Scientist: A phenylalanine on a target helix stands out at this site, with several binder side chains gathered around it. The target is the nucleoside diphosphate kinase regulator from Burkholderiaceae, and the design is a 69-residue helical minibinder.

Target sequence: MTATKTNTATLYLTELDVTRLERIASRADSAQLEDMLDSLLARATIVAPEEIPTDVVTMNTRLVCNLPGEQAPRNWTLVYPDAADFDAGRLSVLSPVGQALLGARAGQTVSYRLPDGREQQVSVAGIAFQPEASGQYTL

Starting binder: SLFARLFSLAYDNKGSKAGREASLKYLVEGYGKEPSEEYMDKFIEFFRKLAEKDPEVKKILEEALKEEQ

Predicted complex (target, then binder):
């Protein structure tokens, strides 16, 4: 049995999120962001914002996460890098955690790499606000 | 690297809750695994200030600095 089975299902990204990420990468001349996009686009199914499933983490989605060793969940909003703010719960999409969460589904556990080389997991316990599910397709 | 060792000790809550929150702050704000020297200086300075008030953070910092080569 493959624990990666929704994984035979492709990663969903909205057309708008891809366009915005590409624009930011181009303007900032950011090799890091370009590398992230190349990796995502190699496996992504790109859909219109109104077609994205409501359980997908998109840009500006507020999600409830569980981290190993913590009993209380954390609320994070996935944002573009210059909007990042730990105290406000705004998680950069360029962070290792953010890269793993973009396109993840509610109920899914994803992995990211810590600076010390260890692989860590984060579970998406739920989505508190997805812009697209609220009809906010251009947020 | 020093960043990796300090991050590891702080992130595992072995020194303090403040160290773990500092580590998470740096992860959330987009910092990668090989920060610039300028960023690393700020990271160390942050821990030095915490160490003034938290003996557990002080021990983590001293251990990490002793392991630097």
């Amino acid at each position: 049995m493959t624990a990666t089975k929704t994984n035979t299902a492709t990663l969903y990204l909205t057309e708008l999120d891809v366009t915005r990420l590409e624009r930011i990468a181009s303007r900032a001349d950011s090799a890091q962001l370009e590398d992230m996009l190349d990796s995502l686009l190699a496996r992504a199914t790109i859909v219109a914002p109104e077609e994205i499933p409501t359980d997908v983490v998109t840009m500006n989605t507020r999600l409830v996460c569980n981290l190993p060793g913590e009993q209380a969940p954390r609320n994070w909003t996935l944002v573009y890098p210059d909007a990042a703010d730990f105290d406000a719960g705004r998680l950069s999409v360029l962070s290792p955690v953010g890269q793993a969460l973009l396109g993840a589904r509610a109920g899914q556990t994803v992995s990211y790499r810590l600076p010390d080389g260890r692989e860590q997991q984060v579970s998406v316990a739920g989505i508190a606000f997805q812009p697209e599910a609220s009809g906010q397709y251009t947020l | 690297s020093l960043f990796a060792r300090l991050f590891s000790l702080a992130y595992d809550n072995k020194g303090s809750k403040a160290g773990r929150e500092a580590s998470l702050k740096y992860l959330v704000e987009g910092y990668g695994k090989e920060p610039s020297e300028e960023y690393m200086d700020k990271f160390i300075e942050f821990f030095r200030k915490l160490a003034e008030k938290d003996p557990e953070v002080k021990k983590i910092l001293e251990e990490a600095l002793k392991e630097e080569q």

How do they meet?

Colleague: Every structure and outcome here comes from a predictive model, and none from a binding experiment. That phenylalanine is target F86, contacted by E21, L24, K25, V28 and E29 on the binder's second helix. The first helix lies along target L114, P115, D116 and R118. Each mutant is compared with the incumbent, the best design so far.

Scientist: Take F7→D with E29→A. Binder F7 rests on target L114 and P115, while E29 touches target A84 and F86, hydrogen-bonds to the F86 backbone and sits near D85. What happens?

Colleague: The mutant underperforms in silico, so the starting design stays. It cannot be placed reliably on the target. Putting a charge against a nonpolar patch could be responsible, as could losing the hydrogen bond.

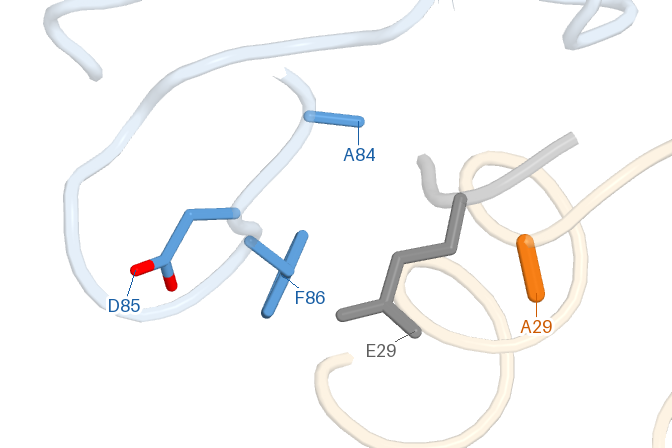
Binder E29→A is shown near target A84, D85 and F86, with the old side chain gray, the new one orange and target residues blue. Only one of the repeated predictions is pictured each time, with dashes for its possible hydrogen bonds; a bond that most other predictions lack is treated as absent in the text.

Scientist: What about G19→A, at a second-helix position with no consistent target contact?

Colleague: It scores far above the starting design and becomes the incumbent. Alanine has no consistent contact either, but binder L27 gains target P96 and E29 packs against target D85, while A4 loosens from target D116. Alanine favors helices more than glycine does, so it may steady the helix that presents these residues.

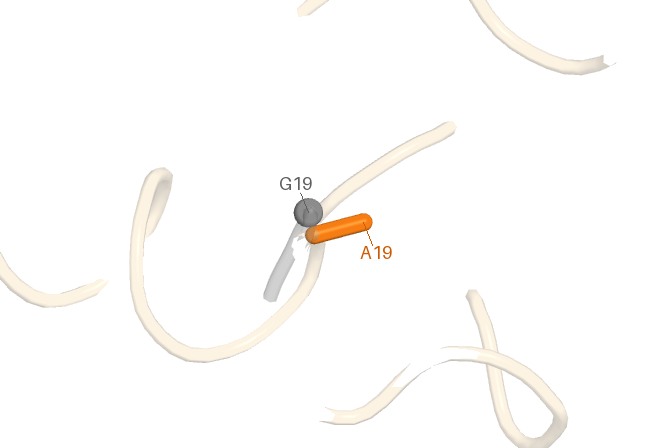
Binder G19→A is shown, with no target residue close enough to draw.

Scientist: Binder S8 hydrogen-bonds to target D116 and R118, and loop residue E34 has a backbone hydrogen bond with target Q32. How do S8→D and E34→A fare together?

Colleague: They score below the incumbent. D8 forms a salt bridge with target R118 but brings its negative charge beside D116, and A34 has no lasting contact. Repulsion may outweigh the bridge, though the two replacements cannot be separated.

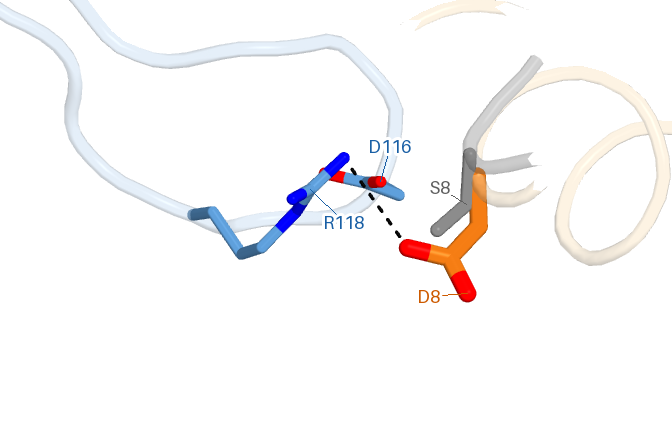
Binder S8→D appears beside target D116 and R118.

Scientist: And L27→F? This second-helix leucine nestles against target P96, V97 and L114, with a backbone hydrogen bond to S95.

Colleague: That mutant underperforms. The ring keeps target P96 and L114 and reaches Y112 and P115, but gives up V97 and the S95 bond. Binder Y11 also loses its bond to target Y112. The bulkier side chain probably shifts how the binder sits.

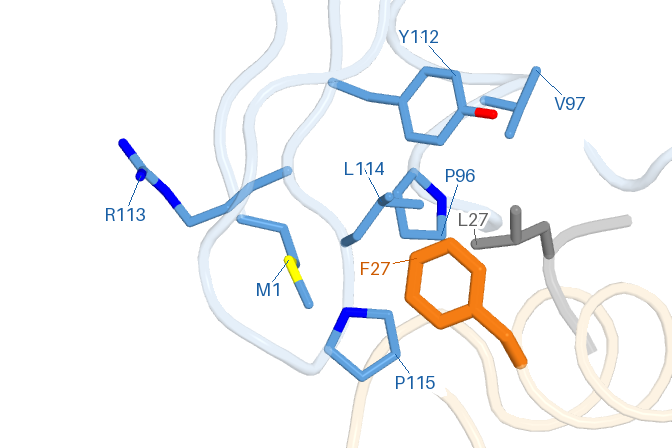
Binder L27→F is shown among target residues including P96, V97, Y112, L114 and P115.

Scientist: Suppose the only replacement is E34→W, at the loop position bonded to target Q32.

Colleague: It scores about level with the incumbent and is not kept. Tryptophan finds no regular partner on the target, which suggests that this bond to Q32 is dispensable.

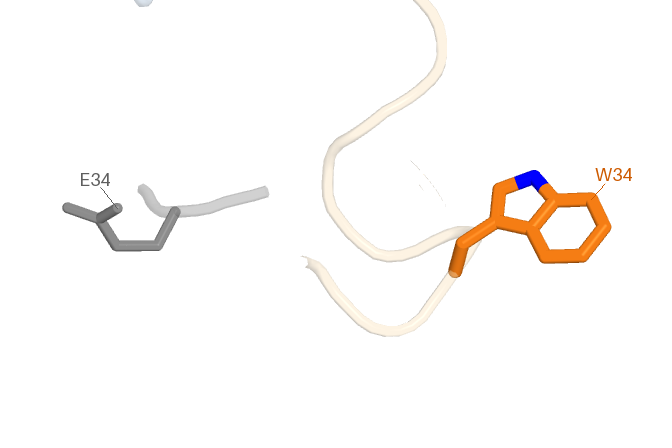
Binder E34→W is shown with the old binder laid onto the new pose and no target residue near enough to draw.

Scientist: Binder Y26, on the second helix, leans on target P115. What does Y26→I do?

Colleague: The result is essentially unchanged, and the incumbent stays. Isoleucine only grazes target P115, so the tyrosine's packing there seems to contribute little.

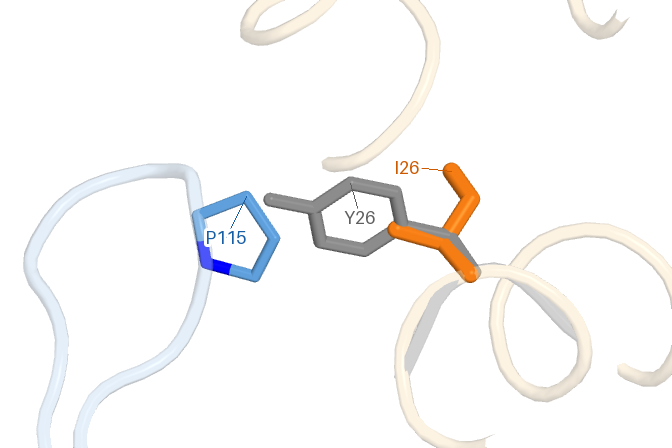
Binder Y26→I appears next to target P115.

Scientist: Consider R20→K with L27→M. Binder R20 forms a salt bridge with target E70 and hydrogen-bonds to the backbone of target P68, while L27 contacts target S95, P96, V97 and L114.

Colleague: This pair scores below the incumbent. Lysine hardly reaches target P68 or E70, and methionine lies against target P96, Y112 and P115. Keeping the charge or the hydrophobicity apparently does not preserve the fit, though either replacement could explain the decline.

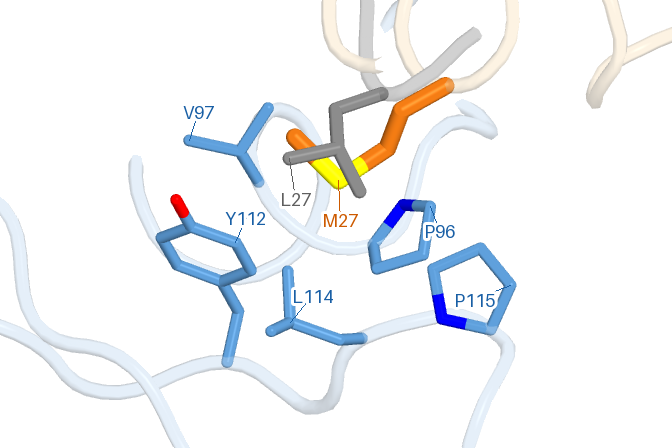
Binder L27→M is drawn with target P96, V97, Y112, L114 and P115.

Scientist: How about E21→G with Y31→L? Binder E21 pairs with target R74 and touches F86, close to the like-charged E70. Loop residue Y31 rests on target L94.

Colleague: The mutant underperforms in silico. Glycine loses the salt bridge and scarcely meets target F86, while leucine only brushes target L94, S95 and P96. Thinner contacts at both positions, or a more flexible helix, could account for it.

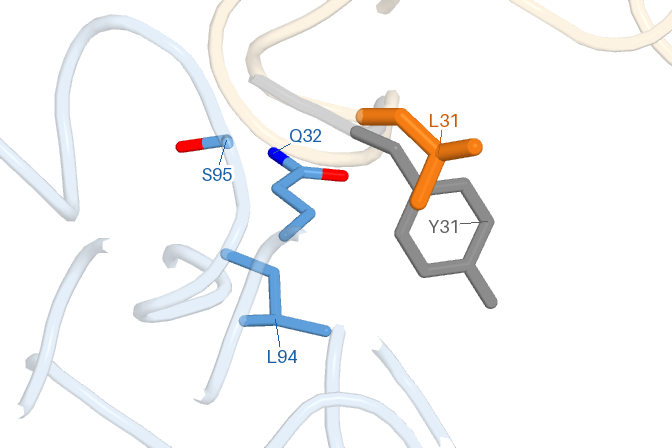
Binder Y31→L is shown near target Q32, L94 and S95.

Scientist: Binder L24 sits against target L67 and F86, one helical turn from L27 and its target partners P96, V97 and L114. What comes of L24→I with L27→A?

Colleague: It scores below the incumbent. Isoleucine retains both contacts and adds target R74, whereas alanine makes only glancing contact with target P96, L114 and P115. Lost packing at 27 looks the likelier cause, although β-branched isoleucine also suits helices less well.

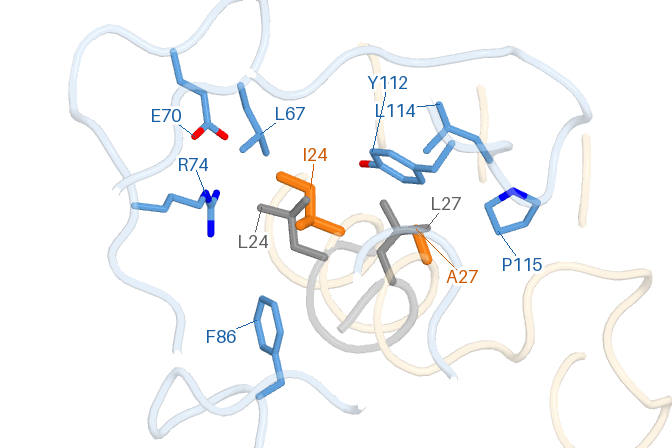
Binder L24→I and L27→A appear with target residues including L67, R74, F86, L114 and P115.

Scientist: And Y11→W with K25→R? First-helix Y11 touches target L114 and hydrogen-bonds to Y112 and Q120, while binder K25 lies across target F86.

Colleague: They roughly tie with the incumbent and are not carried forward. Tryptophan packs against target L114 and Q120 without the hydrogen bonds. Arginine keeps target F86 and adds a salt bridge to D87. The retained packing may suffice, or gains and losses may cancel.

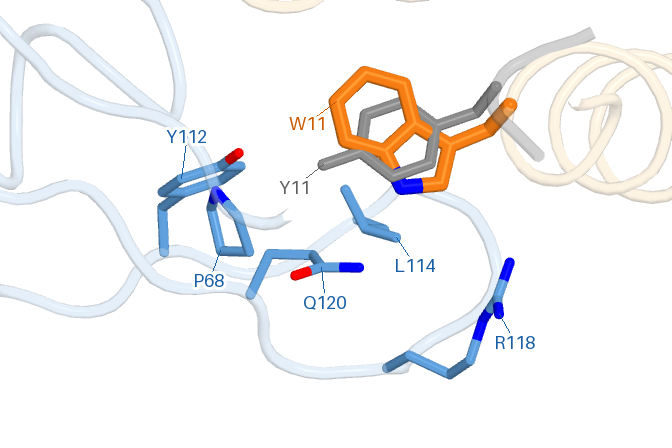
Binder Y11→W is shown with target P68, Y112, L114, R118 and Q120.

Scientist: On the first helix, F3 and F7 both contact target P115, and F7 also covers target L114. What follows from F3→Y and F7→Y?

Colleague: The mutant scores far below the incumbent, with no dependable arrangement of the complex. Each ring gains only a hydroxyl, which may be costly to bury against nonpolar surface, but neither position can be singled out.

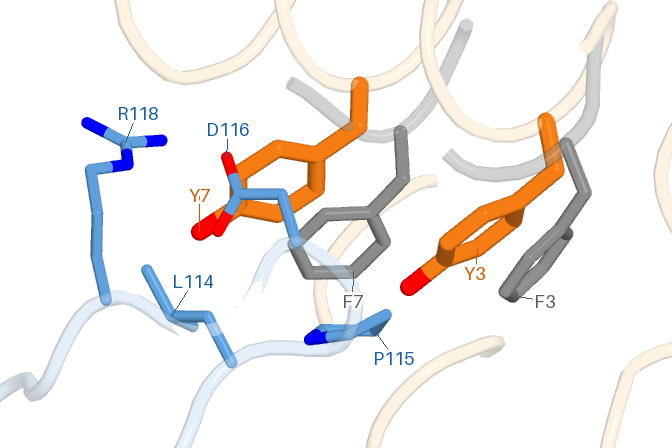
Binder F3→Y and F7→Y are drawn with target L114, P115, D116 and R118.

Scientist: Take S8→R with K25→V, where the serine bonds to target D116 and R118 and the lysine touches target F86.

Colleague: That combination underperforms. Arginine touches target D116 without serine's hydrogen bonds, and valine still meets F86. Binder Y11 loses its bond to target Y112, and L24 loses target L67. Position 8 may need a small neutral side chain, or valine may unsettle the helix.

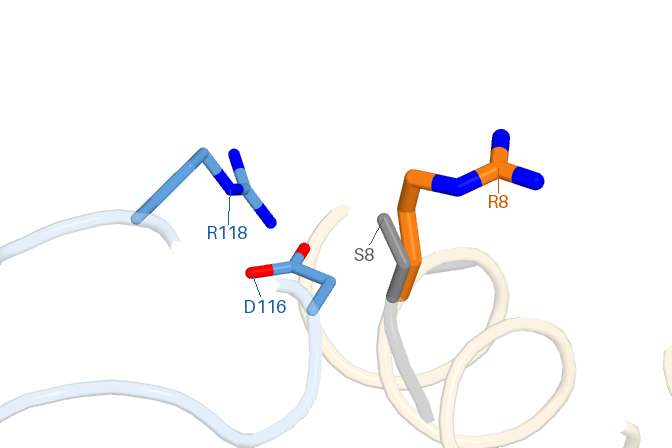
Binder S8→R appears beside target D116 and R118.

Scientist: What about A4→L with F46→D? First-helix A4 just skims target P115 and D116, and third-helix F46 has no persistent target contact.

Colleague: This mutant outperforms the incumbent in silico, and both replacements are carried forward. Leucine packs against target P115 and D116, plausibly filling space that alanine leaves open. D46 makes no regular contact, so its share is unknown.

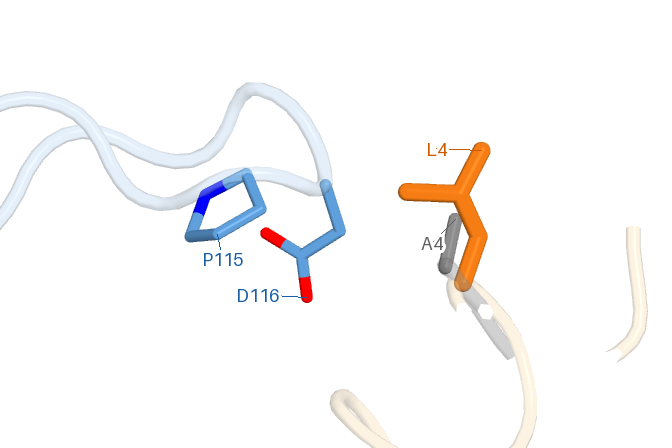
Binder A4→L is shown with target P115 and D116.

Scientist: From there, consider L4→K with E21→I. The leucine covers target P115 and D116, and the glutamate contacts target R74 and F86.

Colleague: It scores below the incumbent. Lysine makes only slight contact with target P115 and D116, while isoleucine keeps F86 but cannot pair with R74. Either the lost packing or the lost salt bridge could matter.

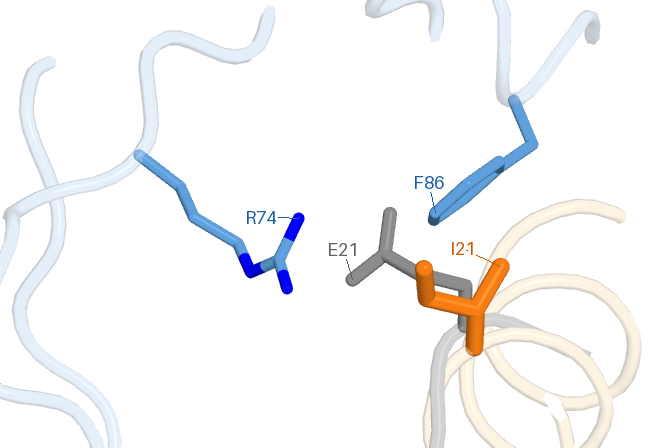
Binder E21→I is drawn with target R74 and F86.

Scientist: How do Y26→P and E34→P fare? Binder Y26 rests on target P115, and E34 now only brushes target Q32.

Colleague: Together they score above the incumbent and take its place. P26 lightly touches target S95 and P96, and P34 has no stable contact. Nearby, however, backbone hydrogen bonds appear from binder L27 to target V97 and from binder V28 to target S95. Proline often disrupts helices, but here one or both may shape the backbone to suit the target.

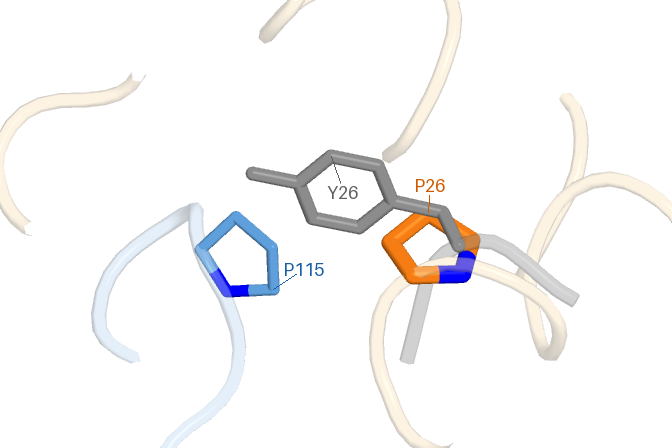
Binder Y26→P appears near target P115.

Scientist: And L27→T with Y31→F? Binder L27 now touches target L114 and P115, with backbone bonds to S95 and V97. Binder Y31 lies on target P96 and P115, with a backbone bond to target Q32.

Colleague: The mutant underperforms by a wide margin, and its placement is too uncertain to read contacts from. Small, polar threonine may be a poor substitute for leucine, though losing the tyrosine hydroxyl could also contribute.

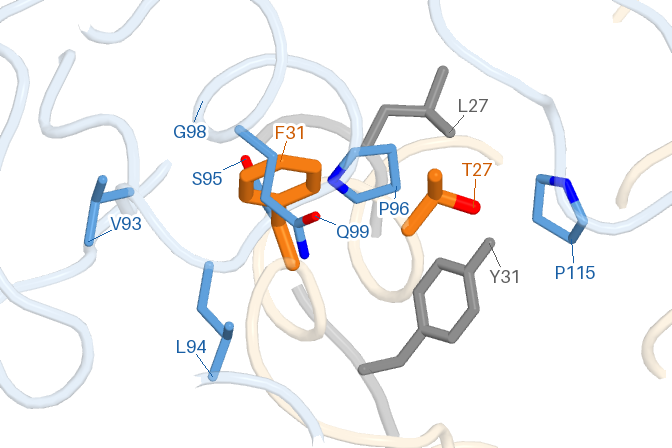
Binder L27→T and Y31→F are laid onto the earlier design's pose, near target residues including L94, S95, P96 and P115.

Scientist: What does V57→A do, on the fourth helix, where valine has no sustained target contact?

Colleague: It makes no appreciable difference, and valine stays. Alanine does not engage the target either, so the position probably has little bearing on the interface.

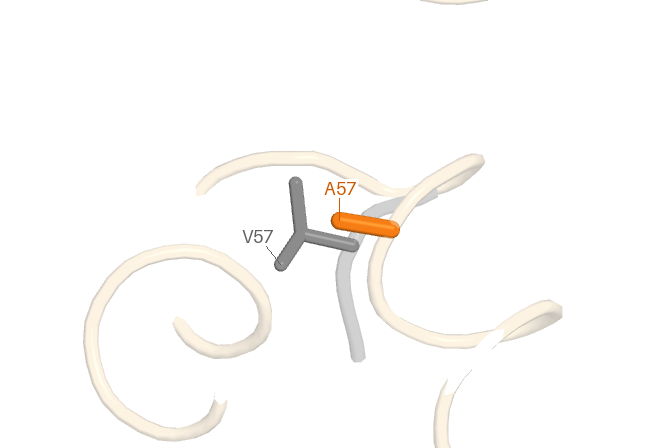
Binder V57→A is shown, with no target residue within drawing range.

Scientist: Which design comes out best overall?

Colleague: The one carrying A4→L, G19→A, Y26→P, E34→P and F46→D. It scores far above the start, and its interface is predicted with confidence.

Final binder: SLFLRLFSLAYDNKGSKAAREASLKPLVEGYGKPPSEEYMDKFIEDFRKLAEKDPEVKKILEEALKEEQ

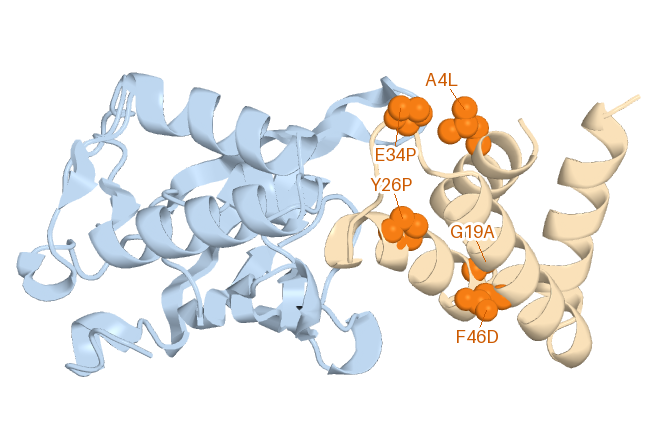
The final complex shows the target in pale blue and the binder in pale orange, with side chains that differ from the start as orange spheres.

Scientist: So what does this target want from a binder?

Colleague: The predictions favor nonpolar cover over two patches. Binder L4, F7, Y11, L27 and Y31 gather around target L114 and P115. Binder L24 and V28 flank target F86, with V28 also reaching target W76 and L91. Position 27 appears to want leucine, since every mutant replacing it underperforms, although only phenylalanine is tested alone.

Around those patches, the favored design keeps polar pairs: binder S8 with target D116, and binder D12, R20 and E21 with target R118, E70 and R74, respectively. D12 and V28 are never varied, so their roles rest on modelled contacts alone.

Backbone shape seems to matter too. The predictions favor alanine over glycine at 19, and the proline pair at 26 and 34, with binder L27 and V28 making backbone hydrogen bonds to target S92, S95 and V97. They disfavor mutants that add polarity at 3, 4 or 7, put a charge at 8, remove the salt bridges at 20 or 21, or replace Y31, though each of those cautions comes from paired replacements.